Biochemist: How does a binder grip a surface where greasy side chains lie among positive charges and exposed backbone? That is the problem at this site on a bacterial NIF system FeS cluster assembly NifU N-terminal domain-containing protein.

The target sequence is: MHNPTVLDHFQNPRNAGELPPPAVTVEVTNPVCGDILRLSVLVEEGQLREARFKAKGCVASIACGSLLTELAIGKTLEEAGRVTAAEVAAGIGGLPPESGHASVLAEDAIKAALKAVPHEARRRQR

The starting minibinder, 66 residues long, is: MTKEEFKEILFKRFDGELDEEFIVFLLDNGADWYDPDLGPEELFEEFRKERRRYFKENLGWADFPQ

The predicted pose of the binder on its target:
């Protein structure tokens, strides 16, 4: 049984969807269970201006994708690169051990997205 | 069949694919789609419709594979 924060993000996902170019879109999969997280990020002046997600998987994976978008928006690339699975799990109110894959998938998604950001988007403007 | 009987069938059918909390959410969602007088095949079709509706409406997946 999931805590209320997990259920809220599952039933009311934040920032659901996908962004068009020039946003980058990546997709990561948990190889054990097959859960999929698709993450779109728009980076401008070295900051994540927008993020949207889609997910296929369990309640926890959907909820962690939703929370990840909230953690990521407004961060610099450096700050977003330091997001960990532990921070995602804490932000969603804690995950039982059997659901730990969900926060790892979210970390994988943000790290993959940051690797895909084009060089021009990384430049900060004064 | 009762919703509880159908829920047990769904748990077995989707074992390893869809977690029990997701199944319960779709069965308990306020759409009132569950009709105990329907046969199992009709109930499965309604359940699949509700699962697709969840992904379309809440996650923006227009063509979600089942």
């Amino acid at each position: 049984m999931h805590n209320p924060t997990v259920l809220d993000h599952f039933q009311n996902p934040r920032n659901a969807g996908e962004l068009p170019p020039p946003a980058v879109t990546v997709e990561v999969t948990n190889p054990v269970c097959g859960d999929i997280l698709r993450l779109s990020v728009l980076v401008e002046e070295g900051q994540l201006r927008e993020a949207r997600f889609k997910a296929k998987g369990c309640v926890a994976s959907i909820a962690c994708g939703s929370l990840l978008t909230e953690l990521a928006i407004g961060k610099t690339l450096e700050e977003a690169g330091r997001v960990t699975a532990a921070e995602v799990a804490a932000g969603i109110g804690g995950l039982p051990p059997e659901s730990g894959h969900a926060s790892v998938l979210a970390e994988d998604a943000i790290k993959a997205a940051l690797k895909a950001v084009p060089h021009e988007a990384r430049r900060r403007q004064r | 069949m009762t919703k509880e009987e159908f829920k047990e069938i769904l748990f077995k059918r989707f074992d390893g694919e869809l977690d029990e909390e997701f199944i319960v959410f779709l069965l308990d969602n306020g759409a009132d789609w569950y009709d105990p007088d329907l046969g199992p095949e009709e109930l499965f079709e309604e359940f699949r419709k509700e699962r697709r509706r969840y992904f379309k409406e809440n996650l923006g997946w227009a063509d979600f594979p089942q």

Structural biologist: All the structures and binding outcomes we discuss are computed predictions, not measurements. At the start, the binder's second and third helices lie against target Phe10, Pro13, Val59 and Ile62, while its loops reach target Cys58, Val59 and the strand from Lys54 to Lys56. Each round mutates the current lead, initially this design.

Biochemist: What happens with binder Gly60 to Tyr and Trp61 to Thr?

Structural biologist: The pair is predicted to be strongly deleterious. In the binder's tail loop, Gly60 makes a backbone hydrogen bond to target Lys54, and Trp61 rests on target Lys54 and Ala55. The variant has no reliable placement, and the two effects cannot be separated.

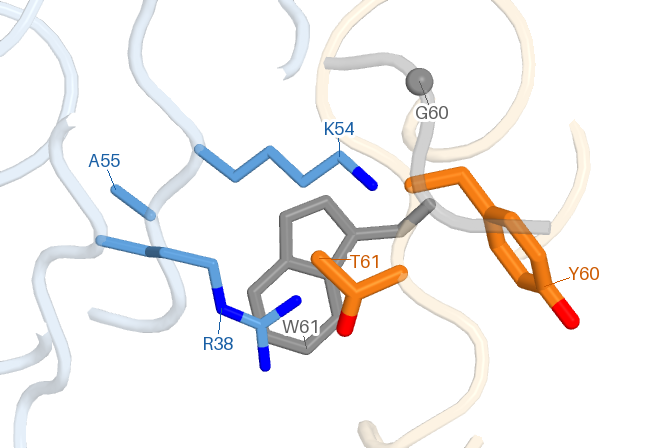
Gly60 to Tyr and Trp61 to Thr are overlaid on the earlier pose, with old side chains gray, new ones orange, and target Arg38, Lys54 and Ala55 blue. Throughout, dashed lines are the polar contacts of just the one model drawn; the description keeps to bonds found in a majority of the models.

Biochemist: And binder Leu59 to Arg?

Structural biologist: It comes out far behind in the prediction. Leu59, on the third helix, sits against target Pro13, Phe53 and Ile62. Arginine yields no dependable complex, plausibly because burying a charge in that nonpolar patch is costly.

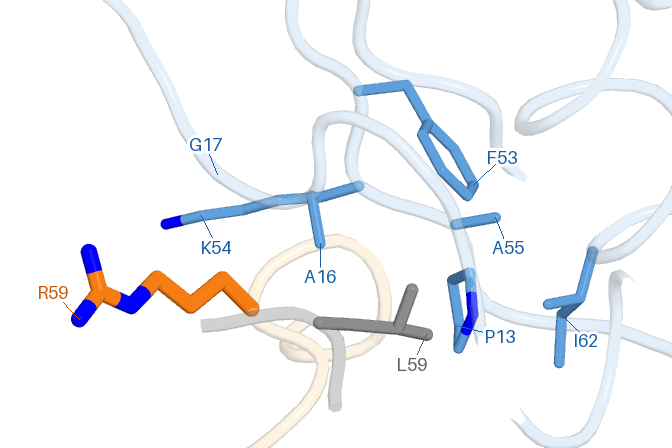
Leu59 to Arg is overlaid on the earlier pose, near target Pro13, Phe53 and Ile62.

Biochemist: What about Asn58 to Val with Leu59 to Phe, on that same helix?

Structural biologist: The predicted effect is positive, and this becomes the current lead. Phe59 keeps leucine's partners and adds target Ala16 and Lys54, whereas Val58 only grazes target Pro13, where asparagine rested. Elsewhere, binder Trp61 gains a hydrogen bond to the backbone of target Ala55, and binder Tyr54 loses one to target Phe10. The ring may fill the patch better, but the gain belongs to the pair.

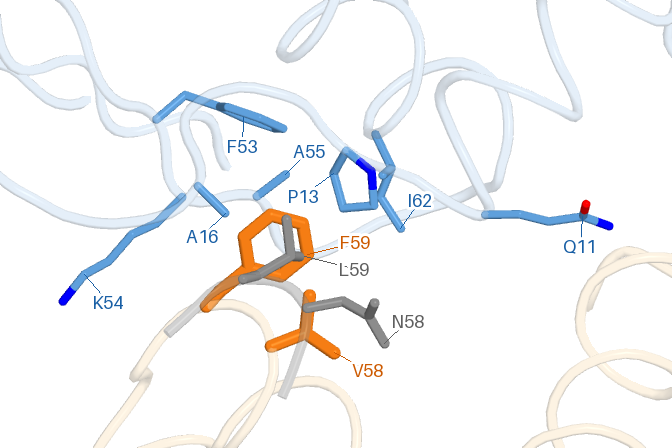
Asn58 to Val and Leu59 to Phe are shown with target Pro13, Ala16, Phe53 and Ile62.

Biochemist: How do binder Asp19 to Leu and Trp61 to Asp fare?

Structural biologist: That variant is predicted to bind much more weakly. Asp19, in a loop, hydrogen bonds to target His2 and the backbone of target Val59, which a leucine side chain cannot do. Trp61 covers target Ile36, Arg38 and Lys54 through Lys56. Either loss could explain why no convincing arrangement emerges.

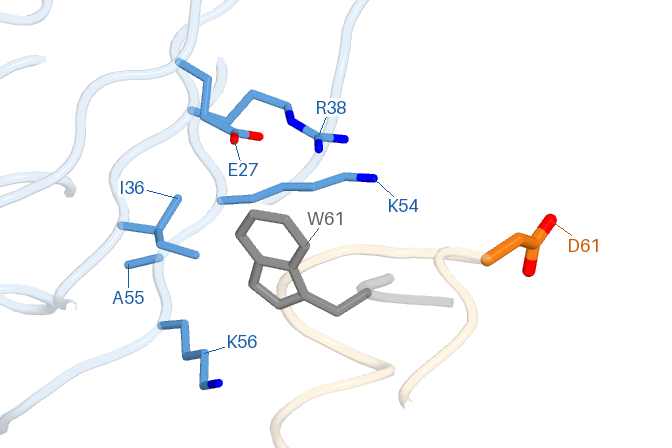
Trp61 to Asp is overlaid on the earlier pose, beside target Ile36, Arg38 and Lys54.

Biochemist: What does binder Phe25 to Ile do?

Structural biologist: It is inferior by the score. Phe25, on the second helix, leans on target Phe10 and Gln11. The shorter, branched isoleucine may not reach as far, though its placement is too uncertain to tell.

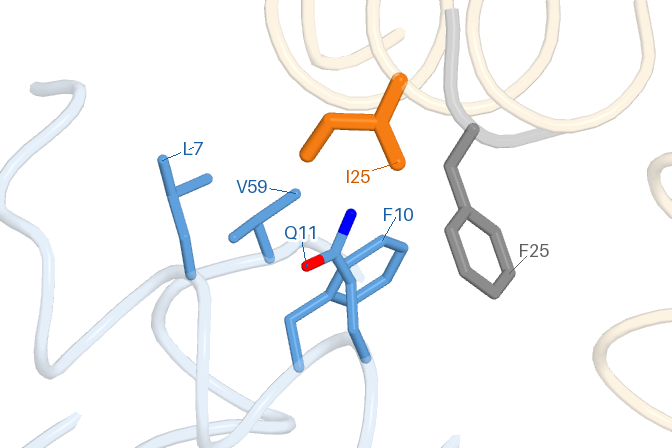
Phe25 to Ile appears with target Leu7, Phe10 and Gln11.

Biochemist: And Glu21 to Met, also on the binder's second helix?

Structural biologist: The predicted effect is negative. Glu21 hydrogen bonds to the backbone of target His2 and touches target Leu7. Methionine lies against target His2 and Val59 without that bond, and binder Asp19 loses its own bond to the histidine. The new packing apparently fails to compensate.

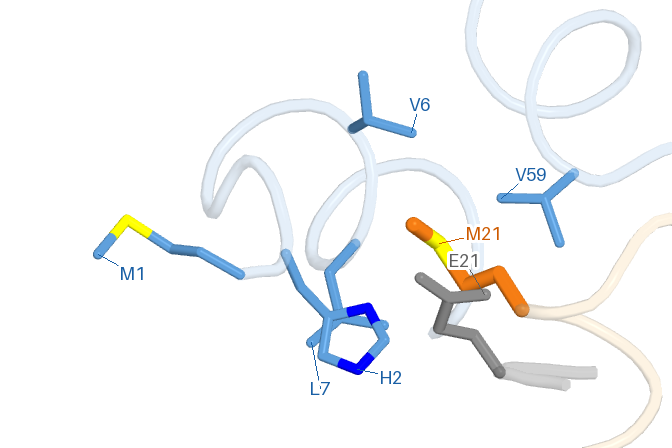
Glu21 to Met is drawn with target His2, Leu7 and Val59.

Biochemist: What of binder Asp19 to Asn with Gln66 to Met?

Structural biologist: Together they fall far behind in the prediction, with no trustworthy pose. The terminal Gln66 only brushes target Lys56, whereas Asp19 bonds to target His2 and Val59. I suspect the charged carboxylate is a better acceptor here than an amide, but neither mutation is tested alone.

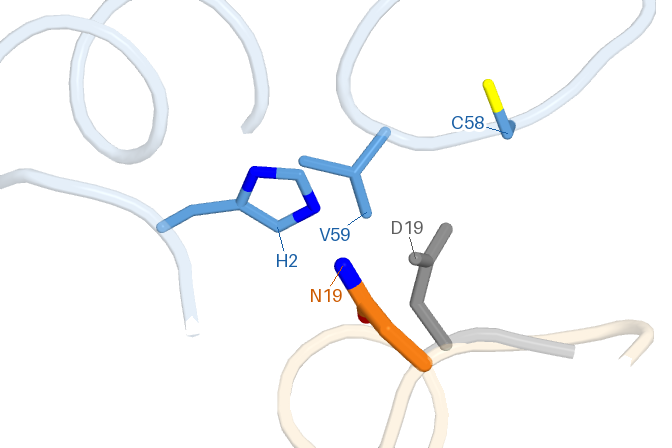
Asp19 to Asn is overlaid on the earlier pose, near target His2, Cys58 and Val59.

Biochemist: How about binder Trp61 to Gly?

Structural biologist: It is predicted to be deleterious. The indole's broad coverage of the target strands shrinks to a glancing touch on target Lys54. The binder still docks, but presumably misses that buried surface.

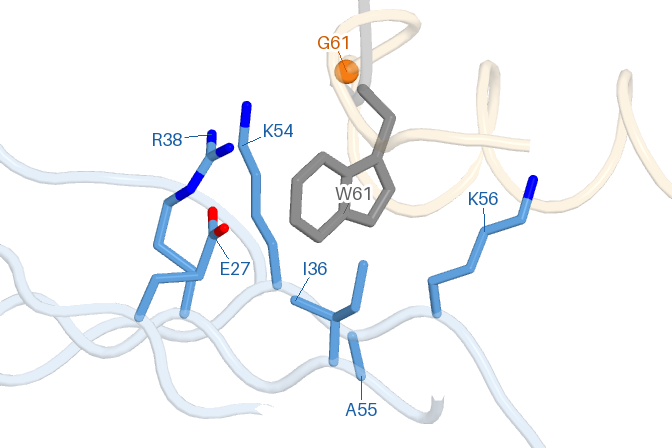
Trp61 to Gly is shown against target Ile36, Arg38 and Lys54 through Lys56.

Biochemist: What follows from binder Glu21 to Tyr?

Structural biologist: This design is predicted to bind more tightly and becomes the current lead. Tyrosine gives up the backbone bond to target His2, but nestles against target His2, Leu7 and Phe10 and hydrogen bonds to target Gln11. Offering both a ring and a polar tip may be what distinguishes it from methionine.

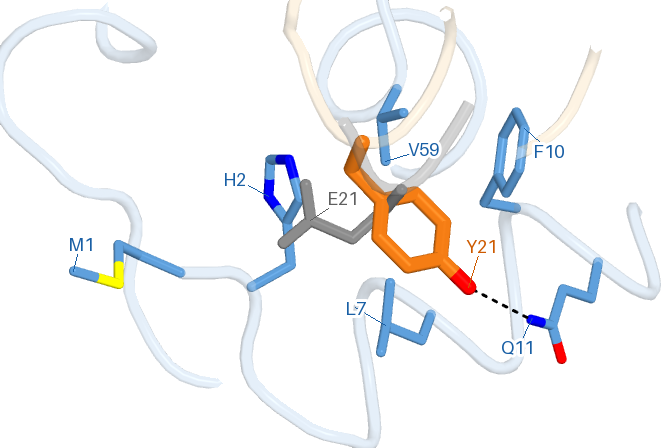
Glu21 to Tyr appears among target His2, Leu7, Phe10 and Gln11.

Biochemist: And binder Val58 to Phe with Trp61 to Gln?

Structural biologist: The predicted effect is strongly negative, and the complex is left undefined. Val58 only skims target Pro13 and Ala16, while Trp61 spreads over the target strands. Glutamine probably covers less, and phenylalanine might crowd the target loop, but I cannot apportion the loss.

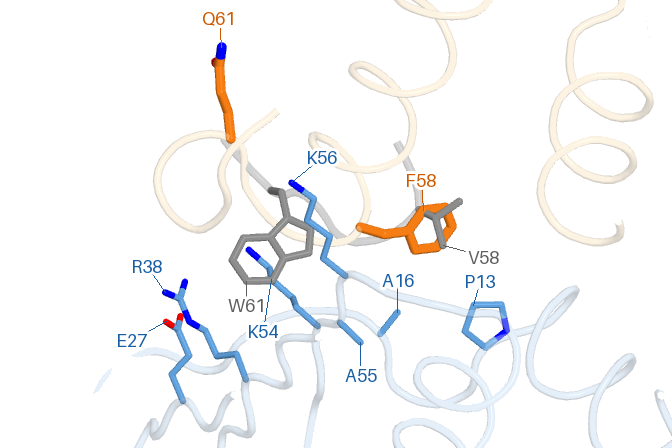
Val58 to Phe and Trp61 to Gln are drawn with target Pro13, Ala16, Arg38 and Lys54.

Biochemist: What about Phe55 to Met, on the binder's third helix?

Structural biologist: It comes out far ahead in the prediction and is carried forward as the current lead. Phe55 presses on target Ala55, Lys56 and Ile62, yet methionine hardly reaches the alanine. Binder Tyr21 gains contact with target Val59, while other contacts disappear, including binder Trp61's hydrogen bond. A flexible side chain might ease crowding, but the contacts do not explain this gain.

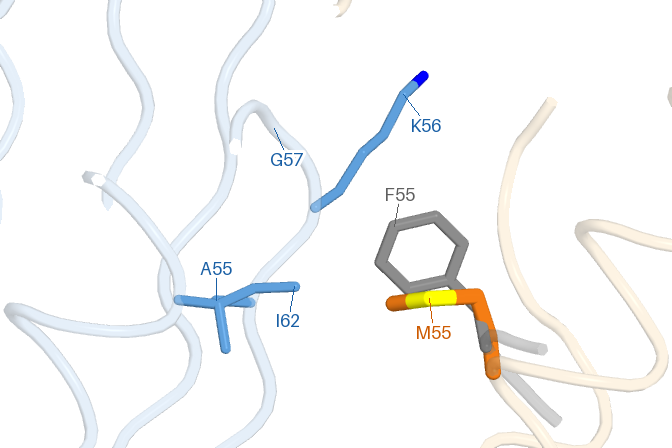
Phe55 to Met is shown beside target Ala55, Lys56, Gly57 and Ile62.

Biochemist: And binder Met55 to Glu?

Structural biologist: Much weaker binding is predicted, with no settled pose. Although methionine only grazes target Ala55, a carboxylate there may lose water without finding a partner.

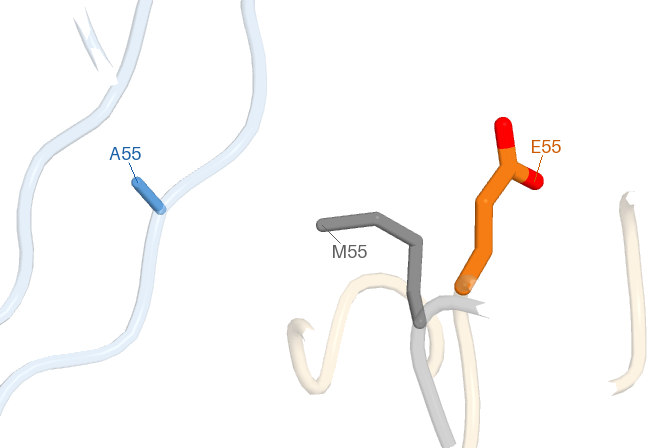
Met55 to Glu appears next to target Ala55.

Biochemist: How do binder Phe25 to Gln and Arg51 to Asp turn out?

Structural biologist: They are far inferior by the score, and the binder cannot be placed reliably. Phe25 rests on target Phe10, and Arg51, on the third helix, brushes target Lys56 and Gly57. The lost ring, the reversed charge or both could be responsible.

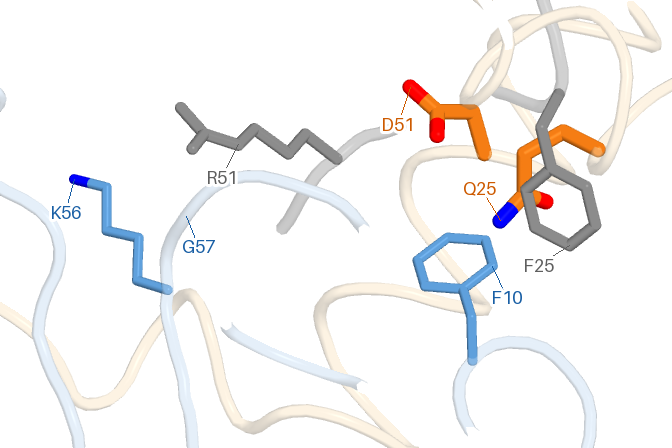
Phe25 to Gln and Arg51 to Asp are drawn with target Phe10, Lys56 and Gly57.

Biochemist: What does binder Trp61 to Phe give?

Structural biologist: It is predicted to be strongly deleterious. Tryptophan spans target Ile36, Arg38 and Lys54 through Lys56, whereas phenylalanine gives no credible docking. Aromatic character alone seems insufficient. Nor is size the whole explanation, since glycine costs less, albeit in an earlier lead.

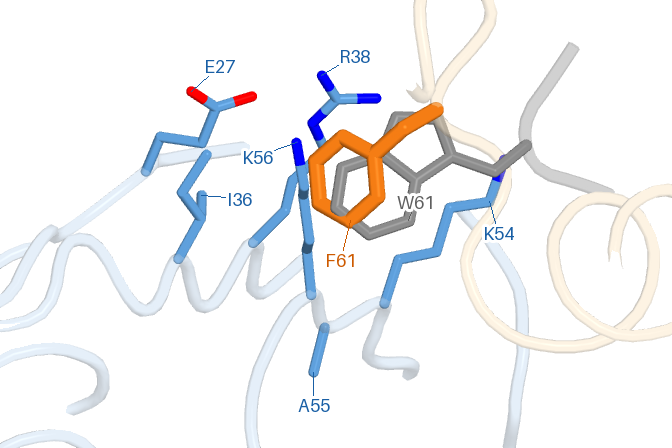
Trp61 to Phe is shown with target Ile36, Arg38 and Lys54 through Lys56.

Biochemist: And binder Leu18 to Thr with Phe59 to Trp?

Structural biologist: The prediction puts them far behind, without a clear binding mode. Leu18, in a loop, scarcely meets target Gly57, while Phe59 fits among target Ala16, Phe53, Lys54 and Ile62. Tryptophan may be too bulky there, or threonine may disturb the binder's loop.

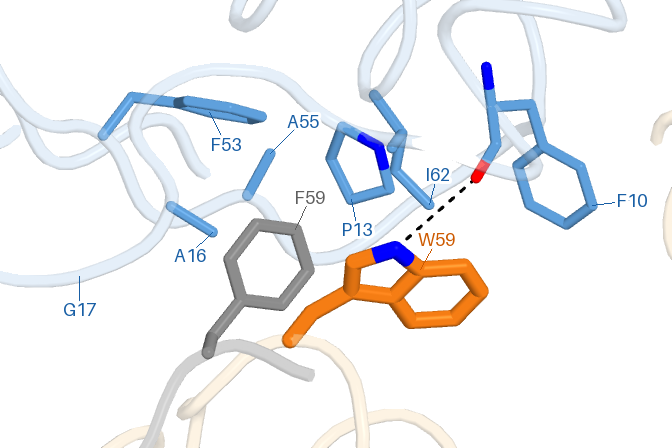
Phe59 to Trp appears among target Pro13, Ala16, Phe53 and Ile62.

Biochemist: What about Tyr54 to Trp, on the binder's third helix?

Structural biologist: Its predicted effect is large and negative. In the current lead Tyr54 makes only slight contact with target Phe10, and the variant's position is uncertain, so the contacts explain little. The larger ring may simply not fit.

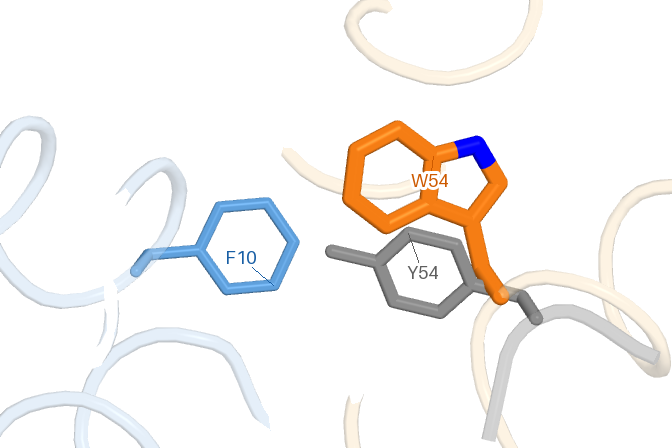
Tyr54 to Trp is drawn beside target Phe10.

Biochemist: How do binder Phe25 to Tyr and Phe59 to Leu compare with the current lead?

Structural biologist: They come out behind in the prediction. Tyr25 keeps target Phe10 and adds target Gln11. Leu59 picks up target Pro13 but releases target Ala16 and Lys54, and binder Gly60 loses its bond to that lysine. This fits a preference for phenylalanine at 59, though the new hydroxyl at 25 could also contribute.

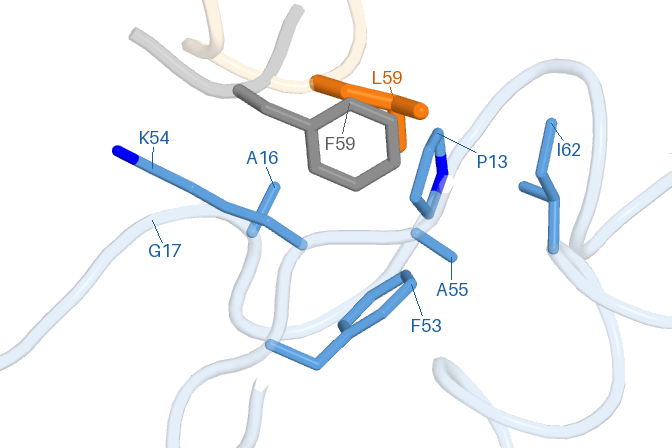
Phe59 to Leu is shown with target Pro13, Ala16, Phe53, Lys54 and Ile62.

Biochemist: And binder Trp61 to Asp on its own?

Structural biologist: It is predicted to bind far more weakly. Aspartate forms a salt bridge with target Lys54, but abandons target Ile36, Arg38, Ala55 and Lys56, and binder Gly60's backbone bond is lost. An ion pair seems a poor exchange for broad packing.

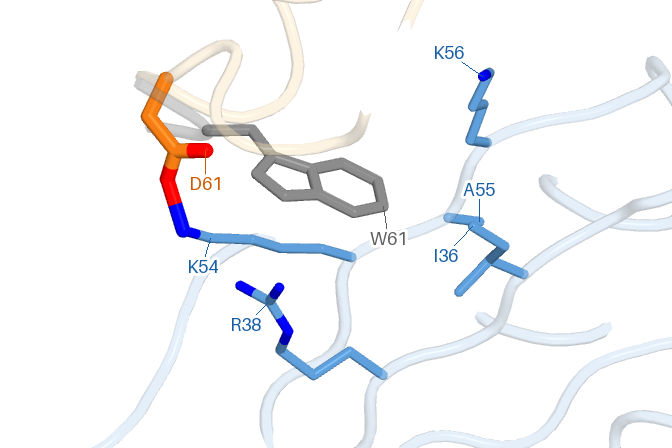
Trp61 to Asp appears with target Ile36, Arg38 and Lys54 through Lys56.

Biochemist: Which design is best overall?

Structural biologist: The one carrying Glu21 to Tyr, Phe55 to Met, Asn58 to Val and Leu59 to Phe. It comes out far ahead of the start in the prediction, with a confidently modelled interface.

Its sequence is: MTKEEFKEILFKRFDGELDEYFIVFLLDNGADWYDPDLGPEELFEEFRKERRRYMKEVFGWADFPQ

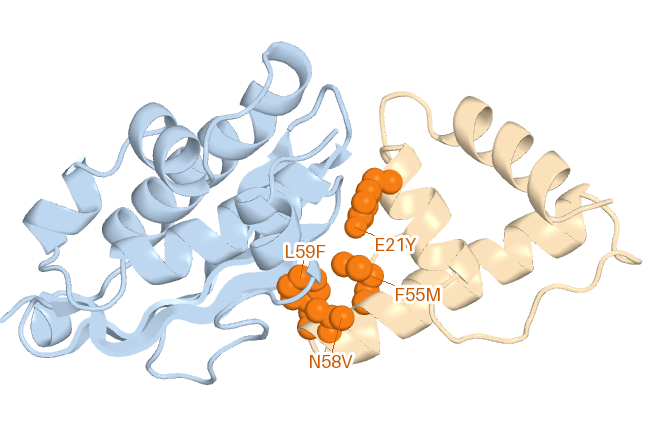
The whole final complex shows the target in pale blue and the binder in pale orange, with side chains that differ from the start as orange spheres.

Biochemist: So what does this target want from a binder?

Structural biologist: The predictions favor well-fitted aromatic rings edged by hydrogen bonds. Binder Tyr21, Phe22 and Phe25 gather around target Phe10, with the tyrosine also bonding to target Gln11, although Phe22 is never varied. Binder Phe59 occupies the patch by target Phe53 and Ile62, and binder Trp61 covers the target strands, where no tested replacement matches it. Methionine is preferred at binder position 55, for unclear reasons. Binder Asp19 and Gly60 supply hydrogen bonds that look worth keeping, though both change only in paired mutations.

The predictions disfavor arginine at binder position 59, acids at 55 and 61 despite the nearby target lysines, isoleucine at 25 and tryptophan at 54. Here, matching the shape of the surface appears to count for more than pairing with its charges.